Engineer: What is the target, and where does the binder sit on it?

Analyst: It is a bacterial methylglyoxal synthase. The site is a largely hydrophobic helical surface, with acidic residues at its edges and strands and loops alongside. Every structure and outcome here comes from computer prediction, not measurement.

Engineer: The target sequence is: MKILIVTHDEVKPWQVKKLRRLFEPEEIKAVFSSSSSGVSTDIIEDQILQGGAVAFTHPDKDWLGVAVAVLNTAMSGKGMVLAFSGKKIIKITNGVISKH

The starting minibinder, 85 residues long, is: MRRRRYNSEAFRRSRERIRAFLLDWFKDRPKRGRGGPVNPELEDELHELLSEFRKKFNLSFEEFLEELIELVEEAGRIFEELRRQ

Predicted complex (target, then binder):
Amino acid sequence: MKILIVTHDEVKPWQVKKLRRLFEPEEIKAVFSSSSSGVSTDIIEDQILQGGAVAFTHPDKDWLGVAVAVLNTAMSGKGMVLAFSGKKIIKITNGVISKH
Amino acid sequence: MRRRRYNSEAFRRSRERIRAFLLDWFKDRPKRGRGGPVNPELEDELHELLSEFRKKFNLSFEEFLEELIELVEEAGRIFEELRRQ
Repeated sequence: MKILIVTHDEVKPWQVKKLRRLFEPEEIKAVFSSSSSGVSTDIIEDQILQGGAVAFTHPDKDWLGVAVAVLNTAMSGKGMVLAFSGKKIIKITNGVISKH
Repeated sequence: MRRRRYNSEAFRRSRERIRAFLLDWFKDRPKRGRGGPVNPELEDELHELLSEFRKKFNLSFEEFLEELIELVEEAGRIFEELRRQ
């Protein structure tokens, strides 16, 4: 599984380590989210539809992006939405929420 | 499980508006991988509706996320039922 991190600042080493430990991803990449326009919904949608995960470091700032990701997991039955909440990750797959 | 403050008439009507919009959103995007741009009018309306909803009821991100997931599930079930007819 491939993970795309959506971030507003430098991705912290502990965040990468936690993602690797929990999900053993094939690849981790990051994109910067602009405070004025966020991140392209196309990038989020493409990642989910390929069966990858989108991980939001600041889900409350990127809540529209989170909404788009959730919509696409539900539409396709593919992919995973990950939202950092403090030191924990909220995982959303097929309309199911869990914390890790 | 739903919180008690989510049972007001205004809240229920707002949820119904969003669910109806999500059904339209499902109808616009089924069967396609990402080959072209998202309908920009629907994307703008999604932003407006969700922003108004979250602001009107002062939802925290986690409360918003819980409601969003339920609404998406509800709209998805309606869409799947309509598609099979």

How do they meet?

Analyst: The binder's first helix covers target Leu71 and Met75, its second lies against target Trp63 and Leu64, and its third runs from target Pro59 past Val70 to Ile92 and Ile97. Each mutant is made from the running best, initially this design, and compared with it.

Engineer: Is predicted binding worse or better with Trp25→Leu, Ser51→Glu and Ile69→Leu in the binder?

Analyst: Worse. The smaller Leu25 gives up target Met75 and only grazes Leu71, while Glu51 loses target Trp63. Leu69 keeps target Ile92 but trades Gly95 and Ile97 for Val70. All three helices lose contacts, so no single swap takes the blame.

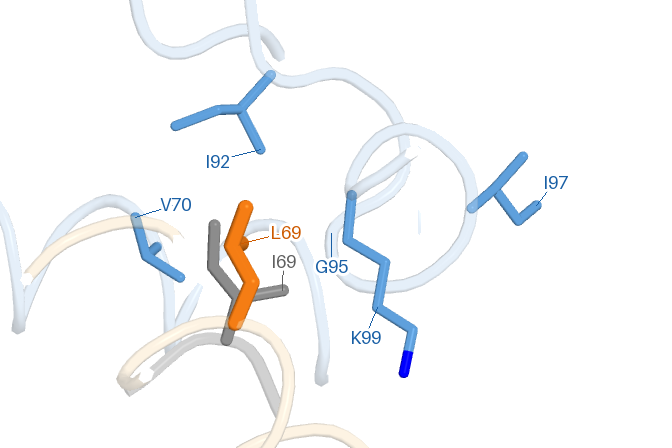
Ile69→Leu near target Val70, Ile92, Gly95 and Ile97, with the old side chain gray, the new one orange and the target's residues blue. Dashes in these pictures mark polar contacts in a single prediction; the text goes by what most predictions agree on, which may be fewer bonds.

Engineer: If you tried Ile69→Val and Val72→Ser, what outcome would you anticipate?

Analyst: A predicted improvement, making this the running best. Val69 still reaches target Ile92, Gly95 and Ile97, while Ser72 brushes target Val70, Leu71 and Ala74 where valine rested against Leu71. Binder Arg32 gains a salt bridge to target Glu45. Smaller side chains may let the third helix settle more comfortably.

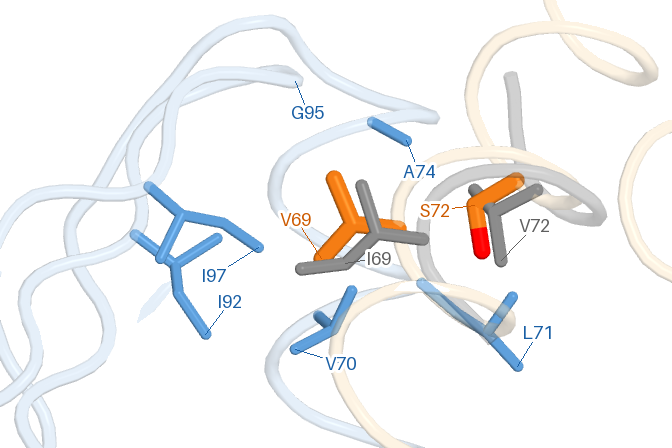
Ile69→Val and Val72→Ser by target Val70, Leu71, Ala74, Ile92 and Ile97.

Engineer: Would ordering His47→Asp with Ser51→Arg give me a better binder?

Analyst: No, a worse one, by prediction. His47 lay against target Trp63 and Leu64, whereas Asp47 just skims Leu64. Binder positions 50 and 51 also lose target Trp63. A short, charged aspartate probably makes a poor cover for this hydrophobic patch.

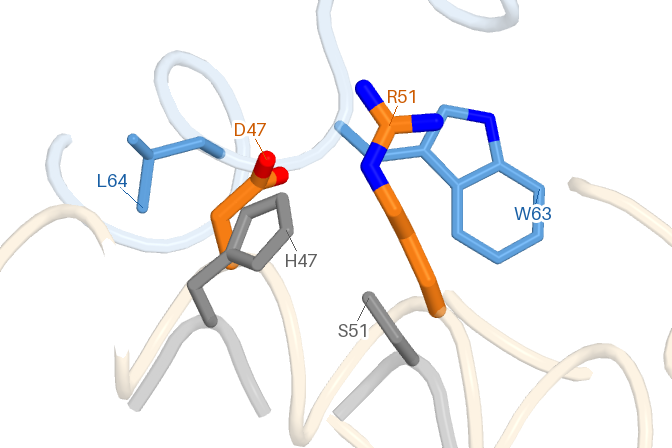
His47→Asp and Ser51→Arg with target Trp63 and Leu64.

Engineer: Is modelled binding worse or better with Leu22→Arg, Pro37→Thr and Glu43→Asp?

Analyst: Far worse. Arg22 still meets target Leu71, but brings a charge to a hydrophobic contact, which may be costly. Thr37 loses proline's faint touch on target Asp42, and Asp43 stays marginal at target Thr41. Binder Leu46 and Val69 lose target Leu64 and Ile92, respectively.

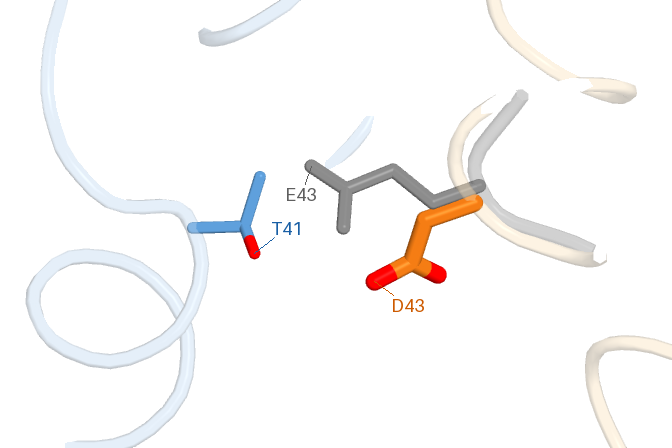
Glu43→Asp beside target Thr41.

Engineer: What would you anticipate from Arg29→Phe, His47→Ile and Val69→His?

Analyst: A large predicted decline. Phe29 adds target Ser76 to Met75, Ile47 exchanges target Trp63 for Val68, and the more polar His69 loses target Ile92. The binder shifts, breaking its Arg32 salt bridge and bringing its Glu43 near target Glu45, where like charges may repel.

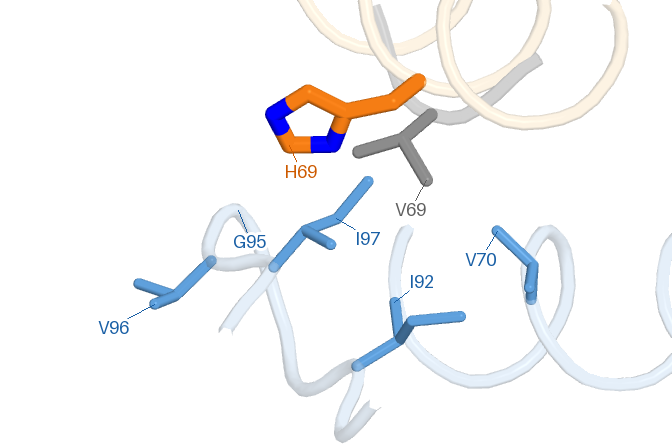
Val69→His among target Val70, Ile92, Gly95 and Ile97.

Engineer: Would Trp25→Tyr, Arg32→Asp and Ser72→Trp give me a better binder?

Analyst: No, the prediction is far worse, and the binder cannot be placed reliably. Asp32 puts a negative charge where arginine paired with target Glu45, and Trp72 may crowd the space by target Leu71, which Trp25 also covered. Without a dependable structure, those are guesses.

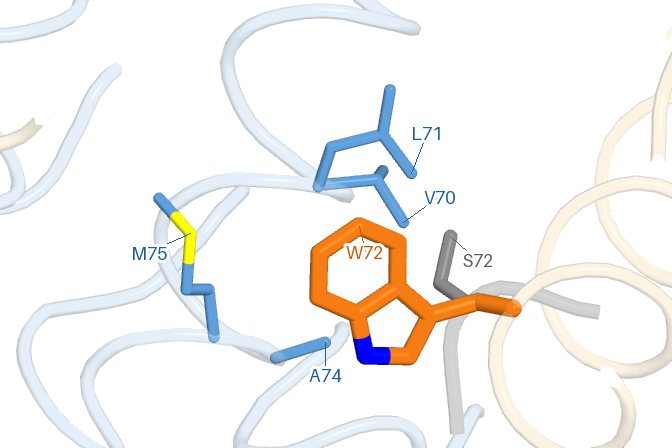
Ser72→Trp with target Val70, Leu71, Ala74 and Met75.

Engineer: Is predicted binding worse or better with Leu46→Tyr, Leu50→Val and Ser51→Met?

Analyst: Worse. Val50 and Met51 keep target Trp63, but Tyr46 leaves target Leu71 for Trp63 and Ala67, retaining Leu64. The binder moves, its Trp25 also loses target Leu71, and its Arg54 loses a salt bridge to target Asp60. The bulkier ring may force that rearrangement.

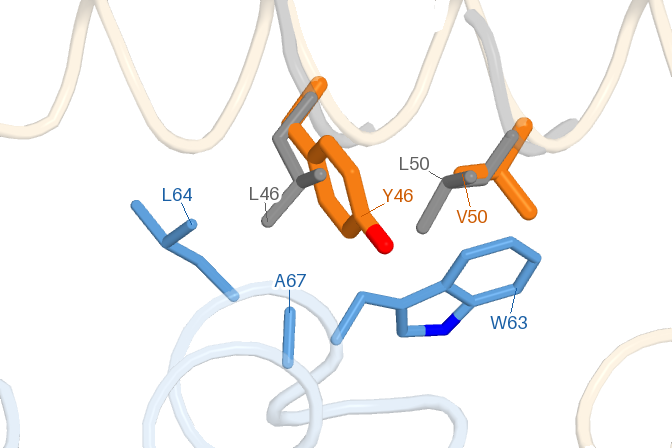
Leu46→Tyr and Leu50→Val by target Trp63, Leu64 and Ala67, with the old binder laid onto the new pose.

Engineer: What outcome would you anticipate for Arg34→Asn with Phe61→His?

Analyst: A steep decline in modelled binding. Arg34 had only a glancing contact with target Gln50 to lose. Phe61 covered target Pro59, Asp60 and Val66, while His61 keeps only Pro59 and adds Ser85. Binder Leu65 also loses target Ile92. That suggests position 61 needs a more hydrophobic ring.

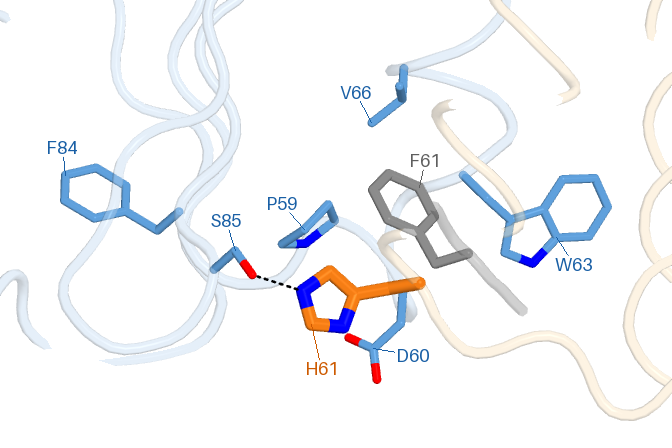
Phe61→His near target Pro59, Asp60, Val66 and Ser85.

Engineer: Would ordering Phe26→Met, Glu43→Thr and Leu68→Asp get me a better binder?

Analyst: No, a much worse one is predicted, with no trustworthy binding arrangement. Phe26 covered target Met75, and Glu43 only brushed target Thr41. My main suspect is Asp68, which would bury a charge where leucine met target Ala67 and Val70.

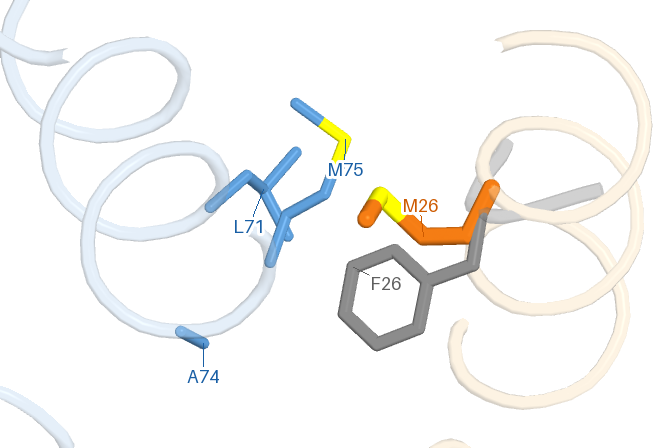
Phe26→Met near target Leu71, Ala74 and Met75, with the mutant laid onto the earlier design's pose.

Engineer: Is computed binding worse or better with Leu22→Phe, Gly33→Ala and Ser51→Arg?

Analyst: Better, so this becomes the running best. Phe22 offers target Leu71 a broader hydrophobic face, and Arg51 keeps target Trp63, unlike when it came with Asp47. Position 33 has no lasting target contact either way, though alanine generally stabilizes helices. The partners are unchanged, so contacts alone don't explain the gain.

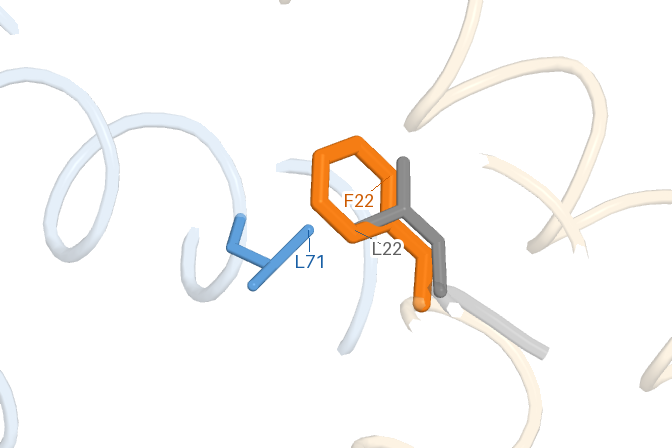
Leu22→Phe against target Leu71.

Engineer: If you tried Leu46→Met, Arg54→Val and Phe61→Val, what would you anticipate?

Analyst: A predicted decline. Met46 moves from target Leu71 to Leu64, and Val54 trades the salt bridge with target Asp60 for contact with Trp63. Val61 keeps target Pro59 but loses Asp60, Trp63 and Val66. Valine is hydrophobic, but seems too small to replace that ring.

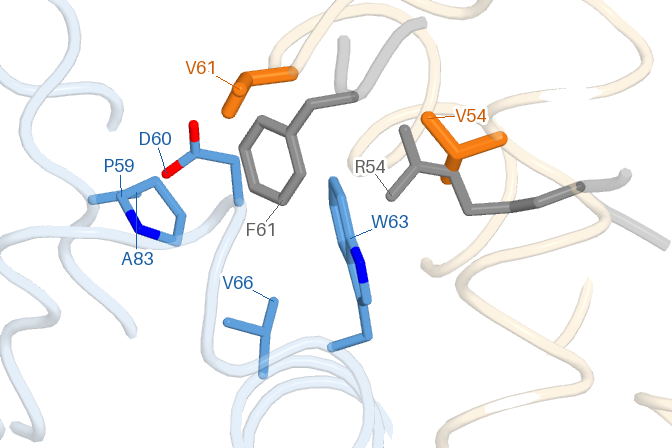
Phe61→Val and Arg54→Val by target Pro59, Asp60, Trp63 and Val66.

Engineer: Would Leu46→Arg, Glu66→Phe and Glu73→Asp give me a better binder?

Analyst: No, a far worse one by prediction, and its position on the target becomes uncertain. The glutamates sat at the rim, Glu66 grazing target Ile97 and Glu73 meeting Gly95. Leu46 lay against target Leu71, so a charge there is a plausible cause.

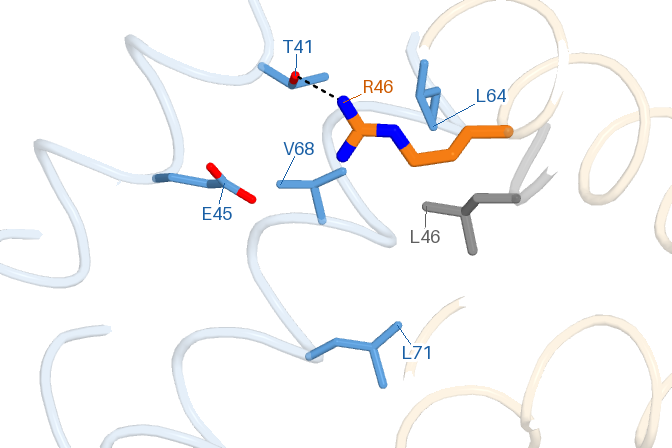
Leu46→Arg among target Glu45, Leu64, Val68 and Leu71.

Engineer: Is predicted binding worse or better with Arg29→Gln and Leu65→Ala?

Analyst: Much worse. Gln29 preserves the contact with target Met75. Leu65 nestled against target Ile90 and Ile92, whereas Ala65 hardly reaches Ile92 and Ile97, probably leaving a gap. Binder Leu46 and Leu50 also lose target Leu71 and Trp63, respectively.

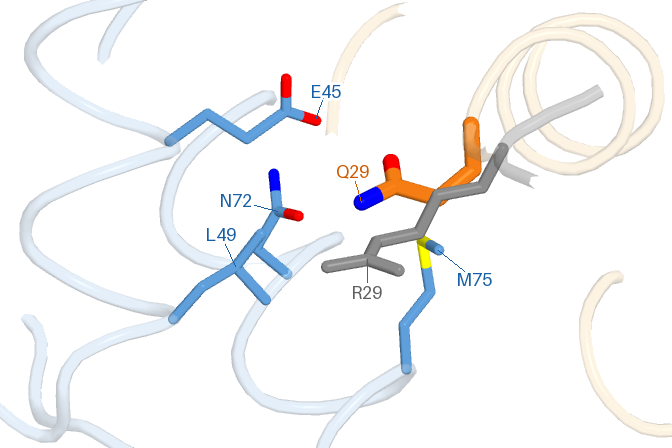
Arg29→Gln near target Glu45 and Met75.

Engineer: What would you anticipate with Arg54→Met and Leu68→Tyr?

Analyst: A large drop in computed binding. Met54 touches target Trp63 but cannot form the salt bridge to Asp60. Tyr68 keeps target Ala67 and Val70 and adds a hydrogen bond to the Ala67 backbone, yet binder Leu46 loses target Leu71. The new bond apparently cannot offset those losses.

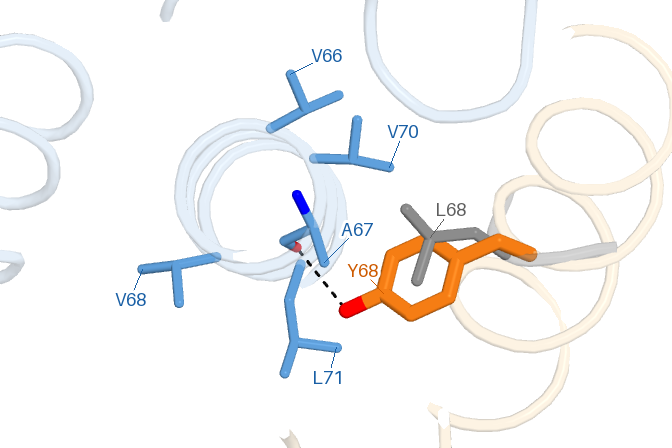
Leu68→Tyr by target Val66, Ala67, Val70 and Leu71.

Engineer: Would ordering Phe22→Leu, Phe26→Tyr and Arg54→His give me a better binder?

Analyst: No, the prediction is a far worse binder. Leu22 still meets target Leu71, but Tyr26 loses it and keeps only Met75. His54 has no consistent partner where arginine paired with target Asp60. Leu22 served in earlier running bests, so I suspect the other swaps more.

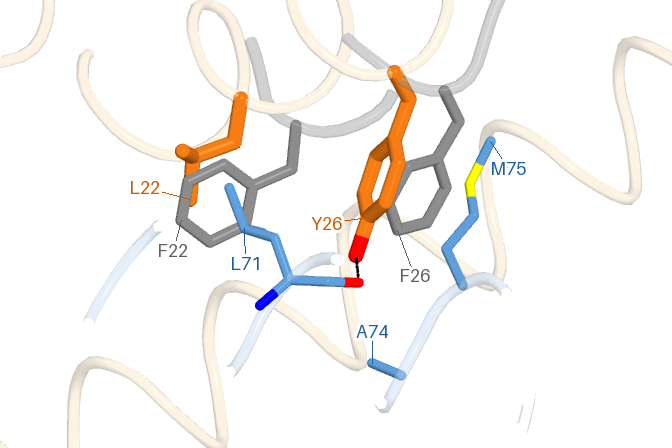
Phe26→Tyr and Phe22→Leu near target Leu71, Ala74 and Met75.

Engineer: Is modelled binding worse or better with Phe22→His and Ser72→Val?

Analyst: Far worse, with no dependable placement of the binder. Both positions touched target Leu71. The starting design accommodated Val72, which points toward the polar His22 as the larger problem, though the swaps are not separated.

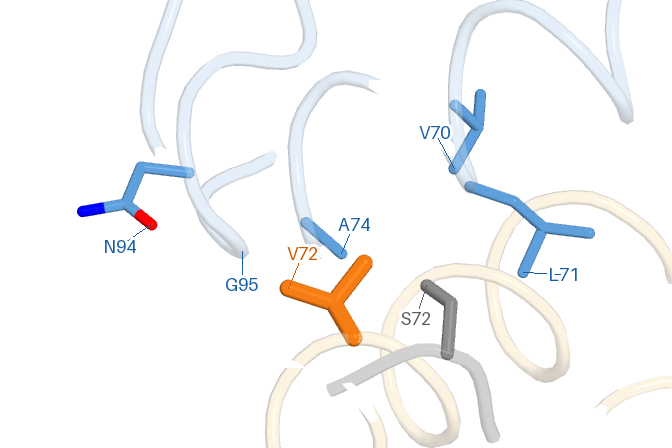
Ser72→Val by target Val70, Leu71 and Ala74.

Engineer: If you tried His47→Val and Leu68→Phe, what would you anticipate?

Analyst: A decline in predicted binding. Val47 keeps target Leu64, and Phe68 adds target Leu71 to Ala67 and Val70. Binder Arg32 even gains a salt bridge to target Asp46, but binder Phe61 loses target Val66. The contacts don't clearly explain this one, though the ring at 68 may be too bulky.

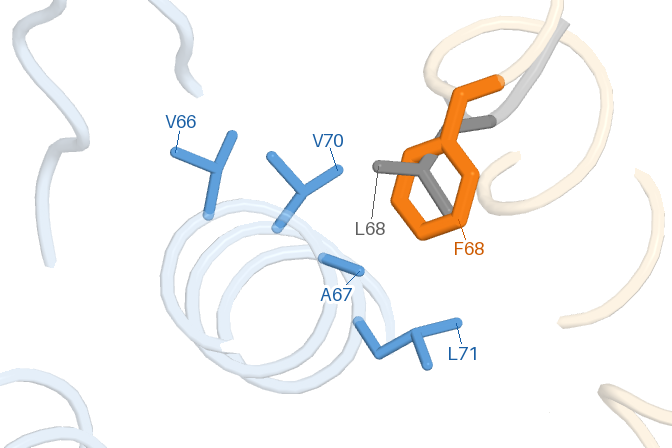
Leu68→Phe against target Val66, Ala67, Val70 and Leu71.

Engineer: Would Arg34→Met, His47→Tyr and Glu62→Val give me a better binder?

Analyst: Yes, a better one is predicted, and it becomes the running best. His47 was touching only target Leu64, while Tyr47 spans Trp63 as well. Position 34 stays clear of the target. Val62 loses the salt bridge to target Lys99 and most contact with Ile90. The larger ring at 47 is the likeliest benefit, though it is not tested alone.

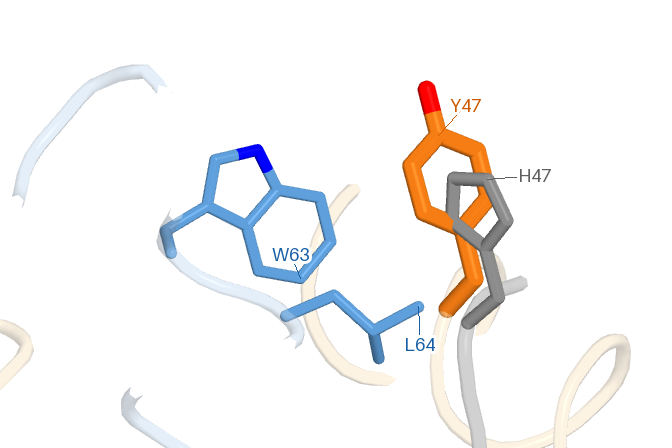
His47→Tyr against target Trp63 and Leu64.

Engineer: Is predicted binding worse or better with Tyr47→Lys, Leu68→Ile and Val69→Ile?

Analyst: Far worse. Lys47 keeps target Leu64 but loses Trp63. Ile68 retains leucine's partners, and Ile69 adds target Val70. Binder Arg29, Arg32 and Leu46 lose target Met75, Asp42 and Leu71, respectively. Losing the ring may matter, as may crowding from the isoleucines.

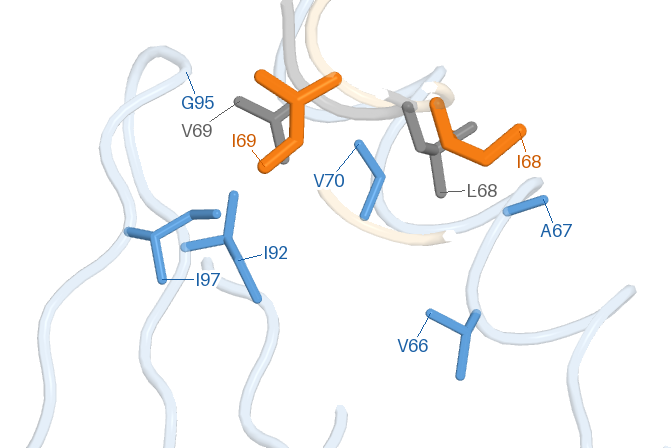
Val69→Ile and Leu68→Ile near target Ala67, Val70, Ile92 and Ile97.

Engineer: Which design is best overall?

Analyst: The one carrying Leu22→Phe, Gly33→Ala, Arg34→Met, His47→Tyr, Ser51→Arg, Glu62→Val, Ile69→Val and Val72→Ser. It is predicted to bind far better than the start, with a confidently modelled interface.

Its sequence is: MRRRRYNSEAFRRSRERIRAFFLDWFKDRPKRAMGGPVNPELEDELYELLREFRKKFNLSFVEFLEELVELSEEAGRIFEELRRQ

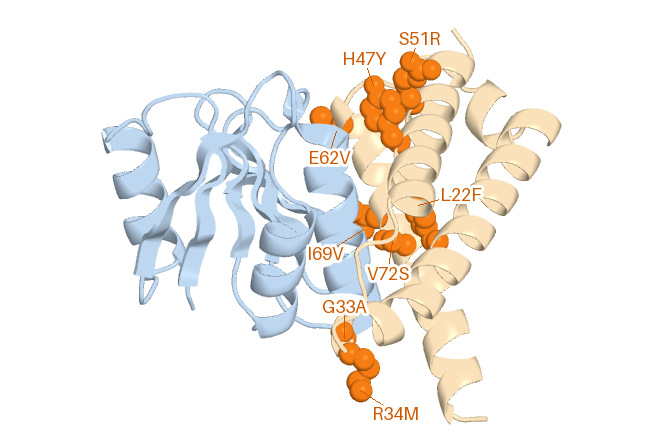
The whole final complex, with the target pale blue, the binder pale orange and side chains that differ from the start as orange spheres.

Engineer: What does this target want from a binder?

Analyst: The predictions favor well-fitted hydrophobic side chains, though the swaps came in groups, so each preference is an inference. Aromatic rings at binder positions 22, 25 and 26 cover target Leu71 and Met75. Binder Leu46, Tyr47 and Leu50 cover target Trp63 and Leu64, and binder Phe61 spans target Pro59, Asp60 and Val66. Along the third helix, Leu68 suits target Ala67 and Val70, Leu65 and Val69 suit the target's strand isoleucines, and position 72 does well small. At the rim, arginines at binder positions 29, 32 and 54 pair with target Asp42, Glu45, Asp46 and Asp60.

The predictions disfavor charged or polar residues at binder positions 22, 46 and 68, rings at 46 and 68, smaller side chains at 61 and 65, and removing those arginines.